The target was a YdhG-like domain-containing protein from the Terrabacteria group. Its binding site spread across several strands, the neighbouring loops and part of a helix, combining aromatic and other hydrophobic side chains with positively charged ones.

The target's sequence was: MDKVFDRLRAILDPYLDALVVTVDGPGNFYLNTADVASNGRPRAFGGVQTKKNYVSYHLMPVYENPDLLRDISPKLRARMQGKSCFNFKTVDEDLFAQLADLTGRGYSDFEMQGKLSNG

The starting design, a helical minibinder of 71 residues, was: DVEKRIEKMLKLFTEEARREFYEDLRDFLEKRGGEVSEEEILEDILDLLENVYFEHYGIEALMEAKKEVAQ

Structure prediction before any mutation:
Amino acid sequence: MDKVFDRLRAILDPYLDALVVTVDGPGNFYLNTADVASNGRPRAFGGVQTKKNYVSYHLMPVYENPDLLRDISPKLRARMQGKSCFNFKTVDEDLFAQLADLTGRGYSDFEMQGKLSNG
Amino acid sequence: DVEKRIEKMLKLFTEEARREFYEDLRDFLEKRGGEVSEEEILEDILDLLENVYFEHYGIEALMEAKKEVAQ
Repeated sequence: MDKVFDRLRAILDPYLDALVVTVDGPGNFYLNTADVASNGRPRAFGGVQTKKNYVSYHLMPVYENPDLLRDISPKLRARMQGKSCFNFKTVDEDLFAQLADLTGRGYSDFEMQGKLSNG
Repeated sequence: DVEKRIEKMLKLFTEEARREFYEDLRDFLEKRGGEVSEEEILEDILDLLENVYFEHYGIEALMEAKKEVAQ
């Protein structure tokens, strides 16, 4: 599980300068943007959490814009639980590359929508 | 213990969040198909509740809720 967590966590590395790290501990890493969501809370970007039987990768852009999921592979879609979470038990280089691509598309969508900052 | 945590988490949900949880639960159960132990199902349901709570209220609120229900 630690290896899976580290690999998923690394997907978020390109975005750390632009986002707000709100949780950073053993098996827990979460990012917000500088924006405030319509519910008055800081807008979440995503995170990685080690759970009992898998590591969960959370990606809020796909929750807020499900169209981002339109063309993801059936194999990656099969790892989804709910509307924003992808679960993994082992390192899968192909799926992690696809997830990194999806994360980049999610970041660009938040940027276009003005969700990375209040301005 | 897991059942108790599920019950406590559900009390923290608004009606809108609860409805979304039921939608996601239906999809989750349709995808599973086969036989699964009751304990494994309950753990997965709790994880799903936590995911919906995170989506609606954010990580700070989720961490507080988890501390409360872990009593």

Every structure and change in binding described here was predicted by a computational model, and none was observed experimentally.

At the start, the binder's second helix brought Glu20 to the target's Tyr63, and Glu23 and Asp24 to the target's Lys83. On its third helix, Glu43 and Asp47 paired with target Lys52 and Lys51, while Phe54 and Glu55 lay against target Met60 and its neighbours. The fourth helix rested on target Val23 and Tyr30. Each mutant was built from the best design so far, the incumbent, and compared with it.

The first mutant had leucine in place of Asp44 and tyrosine in place of Leu48, and it was predicted to bind about as well as the start. Both third-helix positions had only grazed the target. The new leucine still did, while the tyrosine settled against target Gln81, but this brought no net benefit and neither mutation was kept.

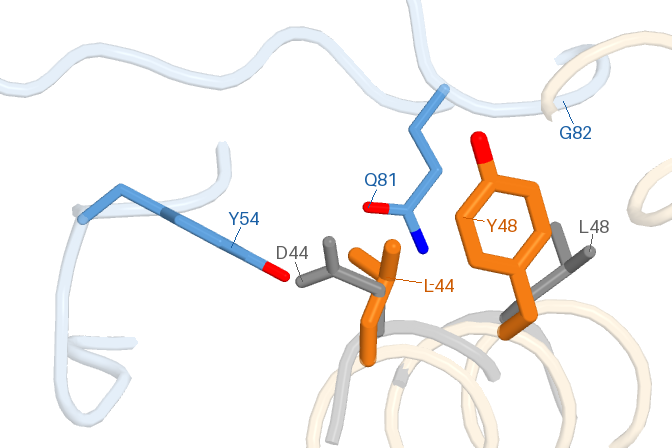
Leucine in place of Asp44 and tyrosine in place of Leu48, with old side chains gray, new ones orange, and target Tyr54, Gln81 and Gly82 blue. In every panel, a dashed line is a polar contact in that particular model; some don't hold up in repeat predictions, and the text doesn't count them.

With aspartate in place of Glu20 and methionine in place of Glu55, predicted affinity was essentially unchanged. The shorter aspartate no longer reached target Tyr63, and methionine gave up the hydrogen bonds to target Ser84 while still lying against it. The binder's salt bridges to target Lys83 also disappeared, so they seemed dispensable in this setting. The incumbent stayed.

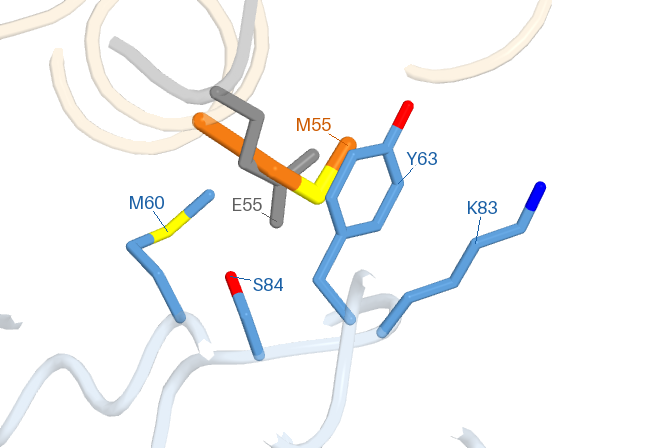
Methionine in place of Glu55, with target Met60, Tyr63, Lys83 and Ser84.

Alanine in place of Glu20, together with phenylalanine in place of Leu48, had a negative predicted effect. Alanine lost the hydrogen bond and packing with target Tyr63, and the salt bridges to target Lys83 went too. Phenylalanine met target Gln81, but perhaps could not make up for a loosened second helix.

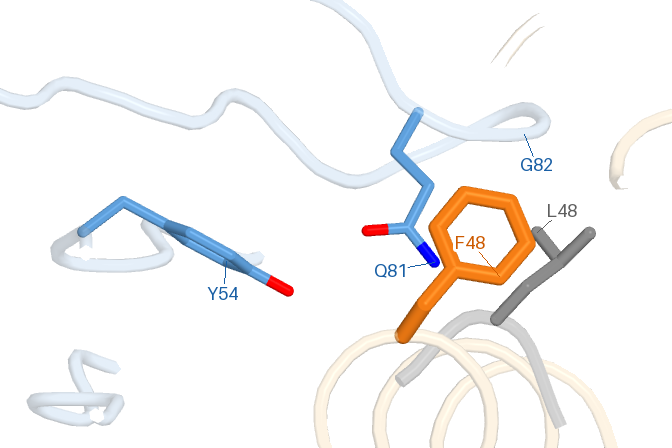
Phenylalanine in place of Leu48, near target Tyr54, Gln81 and Gly82.

Next came lysine in place of Glu23 and asparagine in place of Phe54, with a roughly neutral predicted effect. Position 23 lost its salt bridge to target Lys83. Where phenylalanine had covered target Tyr30, Ala44, His58 and Met60, asparagine touched Tyr30 and hydrogen-bonded to His58. New hydrogen bonds along the third helix may have offset the losses, and the incumbent stood.

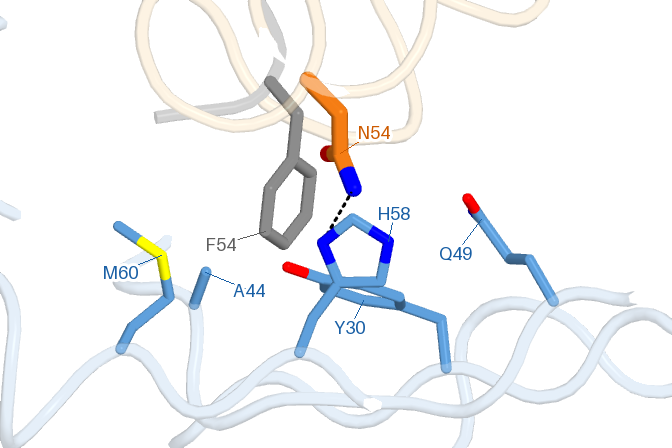
Asparagine in place of Phe54, among target Tyr30, Ala44, His58 and Met60.

A mutant with threonine in place of Ile59 and tyrosine in place of Glu60 was about as likely to bind as the incumbent, by the model. On the fourth helix, threonine let go of target Val23 but took over the glutamate's role of hydrogen-bonding to target Asn32. Tyrosine found target Thr22 and Pro42. It looked like an even trade and was not carried forward.

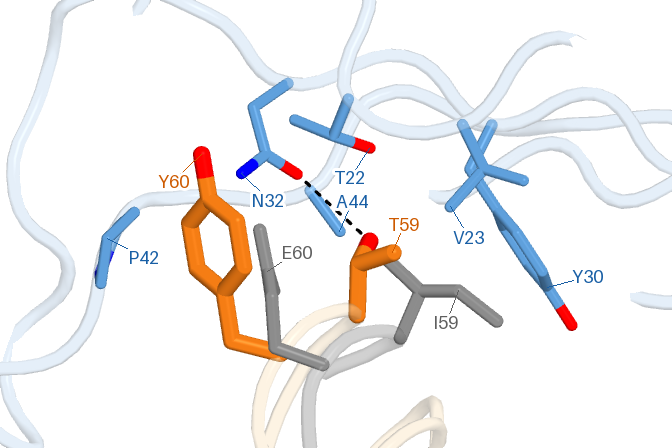
Threonine in place of Ile59 and tyrosine in place of Glu60, with target Thr22, Val23, Tyr30, Asn32 and Pro42.

Aspartate in place of Glu50, paired with methionine in place of Glu55, decreased predicted affinity. Either acid at position 50 only brushed target Lys51. Methionine again forfeited the hydrogen bonds to target Ser84, and binder His56 lost its bond to target Tyr63. Since this methionine had been tolerated earlier, the aspartate or the combination may have been responsible.

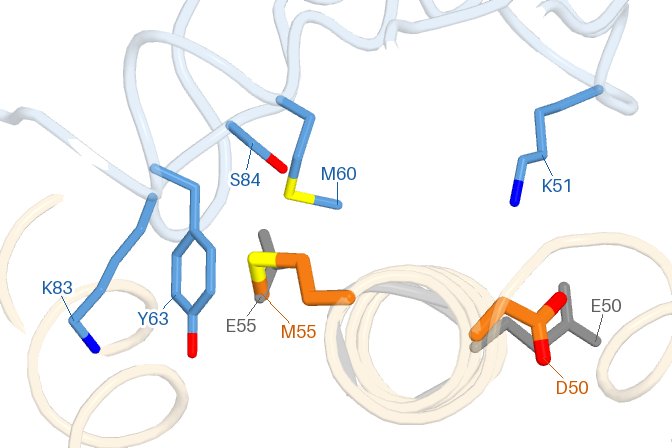
Aspartate in place of Glu50 and methionine in place of Glu55, with target Lys51, Met60, Tyr63 and Ser84.

With phenylalanine in place of Lys31 and glutamine in place of Leu48, the design was predicted to bind far worse. The original residues had sat at the fringe of the target's stretch from Met80 to Gly82. The model could not place this mutant reliably, so there were no new contacts to explain the result.

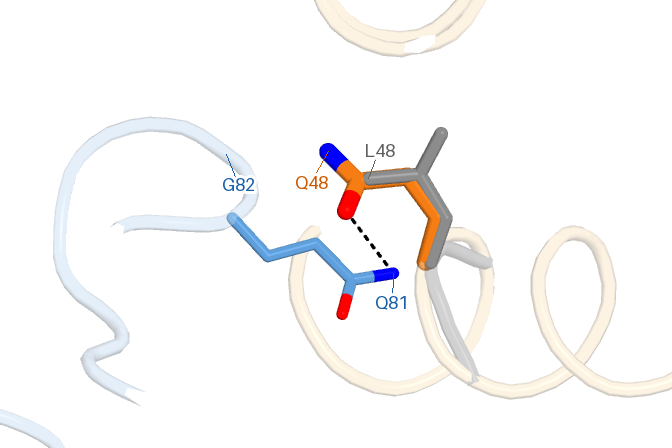
Glutamine in place of Leu48, with target Gln81 and Gly82.

Lysine in place of Glu20 and aspartate in place of Glu50 made the design much less likely to bind, by the model. Again, no trustworthy bound arrangement emerged. Glu20 had hydrogen-bonded to target Tyr63, and a positive charge there might have been repelled by nearby target Lys83, although the aspartate could also have contributed.

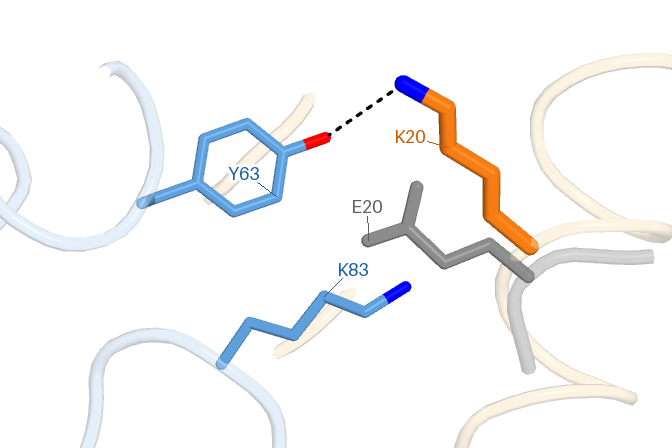
Lysine in place of Glu20, with target Tyr63 and Lys83.

For tyrosine in place of Phe54 and asparagine in place of Glu55, the predicted effect was positive. Tyrosine preserved the ring's contacts with target Tyr30, Ala44, His58 and Met60. Asparagine still lay against target Met60 and Tyr63 and hydrogen-bonded to target Ser84. A neutral amide may have been easier to bury than a charged carboxylate, but neither mutation was tested alone. This mutant became the incumbent.

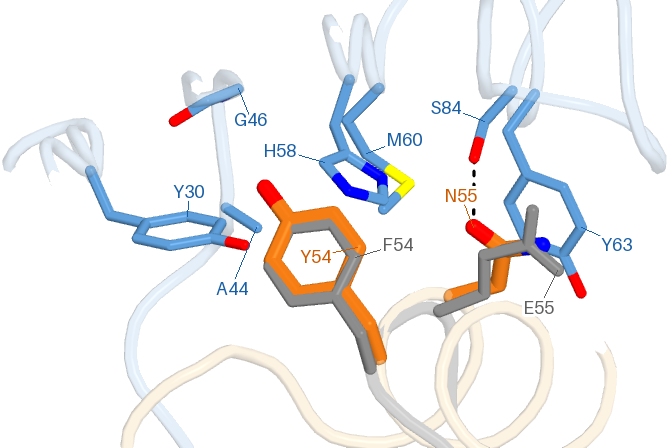
Tyrosine in place of Phe54 and asparagine in place of Glu55, with target Tyr30, His58, Met60, Tyr63 and Ser84.

On that background, lysine in place of Glu23 and leucine in place of Glu64 left predicted affinity about where it was. Position 64 had no lasting contact with the target before or after. Position 23 once more lost its salt bridge to target Lys83 without evident cost, suggesting that it contributed little. Neither mutation was retained.

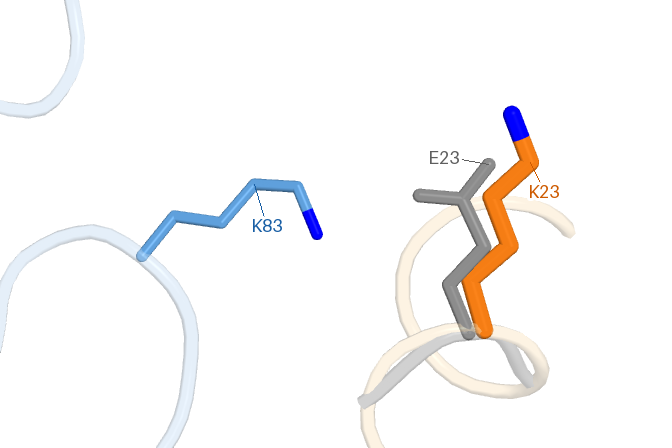
Lysine in place of Glu23, with target Lys83.

When the binder carried lysine in place of Glu43 and phenylalanine in place of Asn55, predicted affinity decreased sharply. The salt bridge to target Lys52 became a close encounter between positive charges. Phenylalanine added packing against target His58 but could not hydrogen-bond to target Ser84. Repulsion was a plausible cause, possibly compounded by the bulky ring.

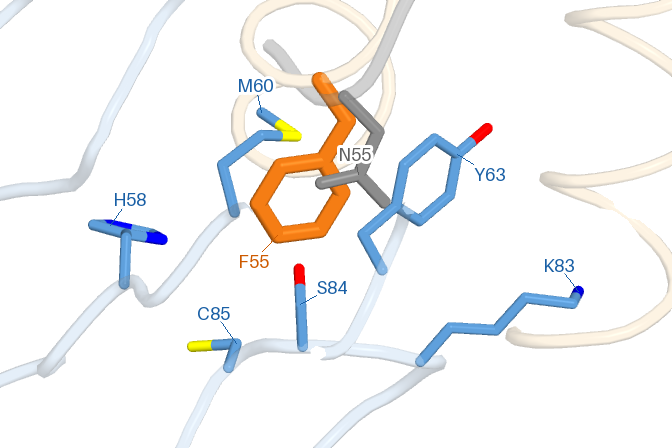
Phenylalanine in place of Asn55, among target His58, Met60, Tyr63 and Ser84.

Tyrosine in place of Asp24 and leucine in place of Asp47 had a strongly negative predicted effect. Tyrosine lay against target Gly82 and Lys83 and bonded to the latter's backbone, but offered no charge. Leucine lost the salt bridge to target Lys51 and the hydrogen bond to the target's own Tyr54. Binder Glu23 and Glu43 lost their salt bridges too, so weaker charge pairing on both helices probably mattered.

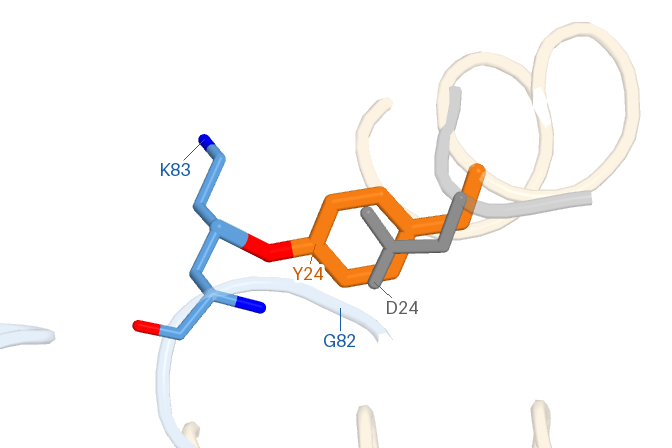
Tyrosine in place of Asp24, beside target Gly82 and Lys83.

The mutant with lysine in place of Asn51 and isoleucine in place of the binder's Tyr54 was predicted to bind worse. Lysine gained hydrogen bonds to target Ser56, Gln81 and Asn87, while isoleucine kept only target His58 of the ring's partners. Reduced packing may have hurt, though asparagine had earlier been tolerated at position 54, so the cost of burying a lysine was another candidate.

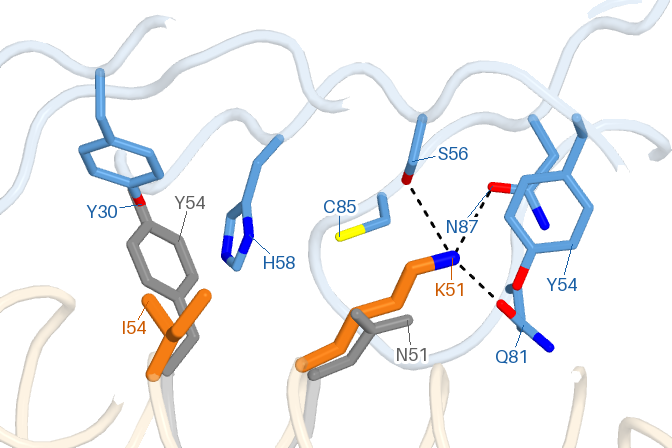
Lysine in place of Asn51 and isoleucine in place of binder Tyr54, with target Tyr30, Ser56, His58, Gln81 and Asn87.

With leucine in place of Glu20 and glutamine in place of Asp24, the design was less likely to bind, by the model. Leucine only skimmed target Tyr63, where glutamate had made a hydrogen bond. Glutamine touched target Lys83 but could not form the aspartate's salt bridge. Removing both charges presumably left the second helix less suited to that lysine.

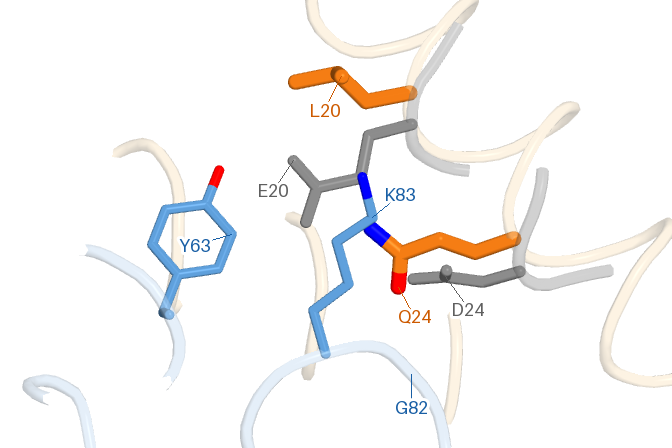
Leucine in place of Glu20 and glutamine in place of Asp24, with target Tyr63, Gly82 and Lys83.

Leucine in place of Glu20, this time with methionine in place of Asn55, decreased predicted affinity. Leucine made no stable contact, and binder Glu23 and Asp24 lost their pairing with target Lys83. Methionine stayed against target Met60 and Tyr63 without the hydrogen bond to target Ser84. Extra contacts on the third helix apparently did not compensate.

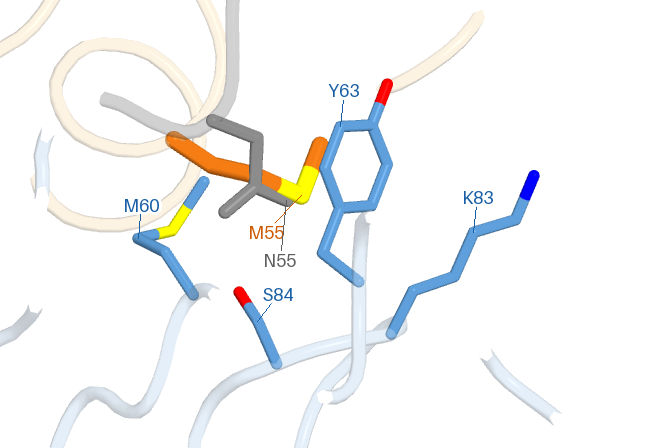
Methionine in place of Asn55, with target Met60, Tyr63, Lys83 and Ser84.

A mutant with methionine in place of Glu3 and asparagine in place of Tyr57 was predicted to bind far better. The contacts did not explain this. Position 3, on the first helix, never steadily engaged the target, and position 57, on the third, made only glancing contact with target Asn39 and Arg41 before and after. Both mutations passed into the new incumbent, with no way to divide the credit.

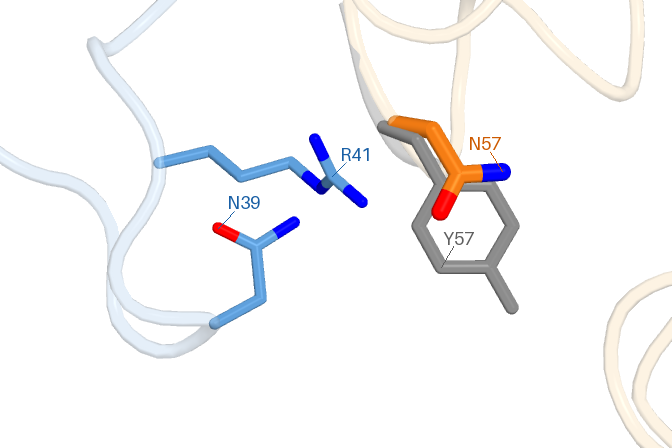
Asparagine in place of Tyr57, near target Asn39 and Arg41.

For glutamate in place of Asp24 and glutamine in place of Glu60, the predicted effect was negative. The longer acid bonded to the backbone of target Gly82 but lost the salt bridge to target Lys83, and glutamine dropped the hydrogen bond to target Asn32. Side-chain length may therefore have mattered at position 24, though the effect was not isolated.

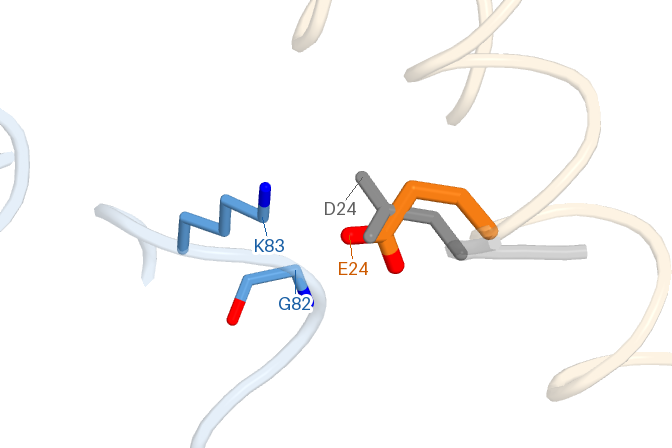
Glutamate in place of Asp24, beside target Gly82 and Lys83.

With leucine in place of Val36 and asparagine in place of Asp44, predicted affinity increased. Position 36, in a binder loop, had no persistent target contact either way. Asparagine hydrogen-bonded to target Gln81, which aspartate had scarcely reached. That bond offered a reasonable explanation, although an indirect contribution from the loop remained possible. Both mutations were kept.

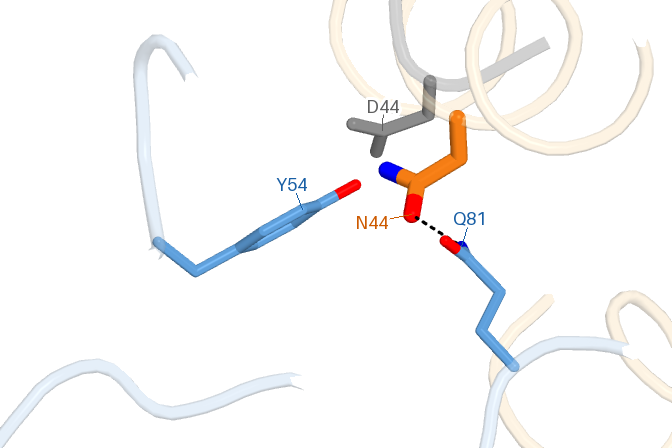
Asparagine in place of Asp44, with target Tyr54 and Gln81.

That mutant was the best design overall, predicted to bind far better than the start and with a confidently modelled interface. Its new residues were Met3, Leu36, Asn44, Tyr54, Asn55 and Asn57.

Its sequence was: DVMKRIEKMLKLFTEEARREFYEDLRDFLEKRGGELSEEEILENILDLLENVYYNHNGIEALMEAKKEVAQ

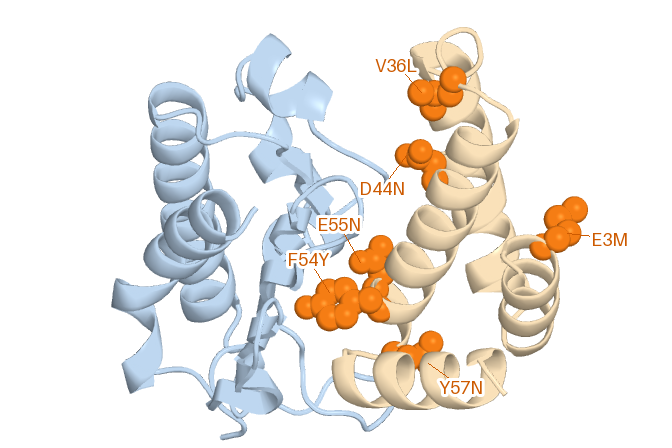
The whole final complex, with the target pale blue, the binder pale orange, and side chains that differ from the start as orange spheres.

So what did this target want from a binder? The predictions favored acidic side chains facing its loop lysines: binder Glu20 at target Tyr63 and Lys83, Asp24 at target Lys83, Glu43 at target Lys52, and Asp47 at target Lys51 and Tyr54. Aspartate was tolerated at position 20, and the acid at position 23 appeared optional.

Over the target's strands, the favored design placed an aromatic ring at binder position 54, against target Tyr30, Ala44, His58 and Met60, with binder Ile59 covering target Val23 and Tyr30. Smaller polar residues were tolerated at both positions when they made hydrogen bonds. Around these, the predictions favored small neutral amides: Asn55 bonding to target Ser84, Asn44 and Asn51 bonding to target Gln81, and Asn57, which in the final complex rested against target Arg41. Met3 and Leu36 accompanied the gains without any evident role at the interface.

The predictions went against mutants with lysine at binder position 20, 43 or 51, and against those that removed the acid at 20, 24 or 47. They also disfavored those with a longer acid at 24, a shorter one at 50, glutamine at 48 or phenylalanine at 55. Because the mutations always came in pairs, each of these preferences remained an inference from the modelled behaviour of the pair.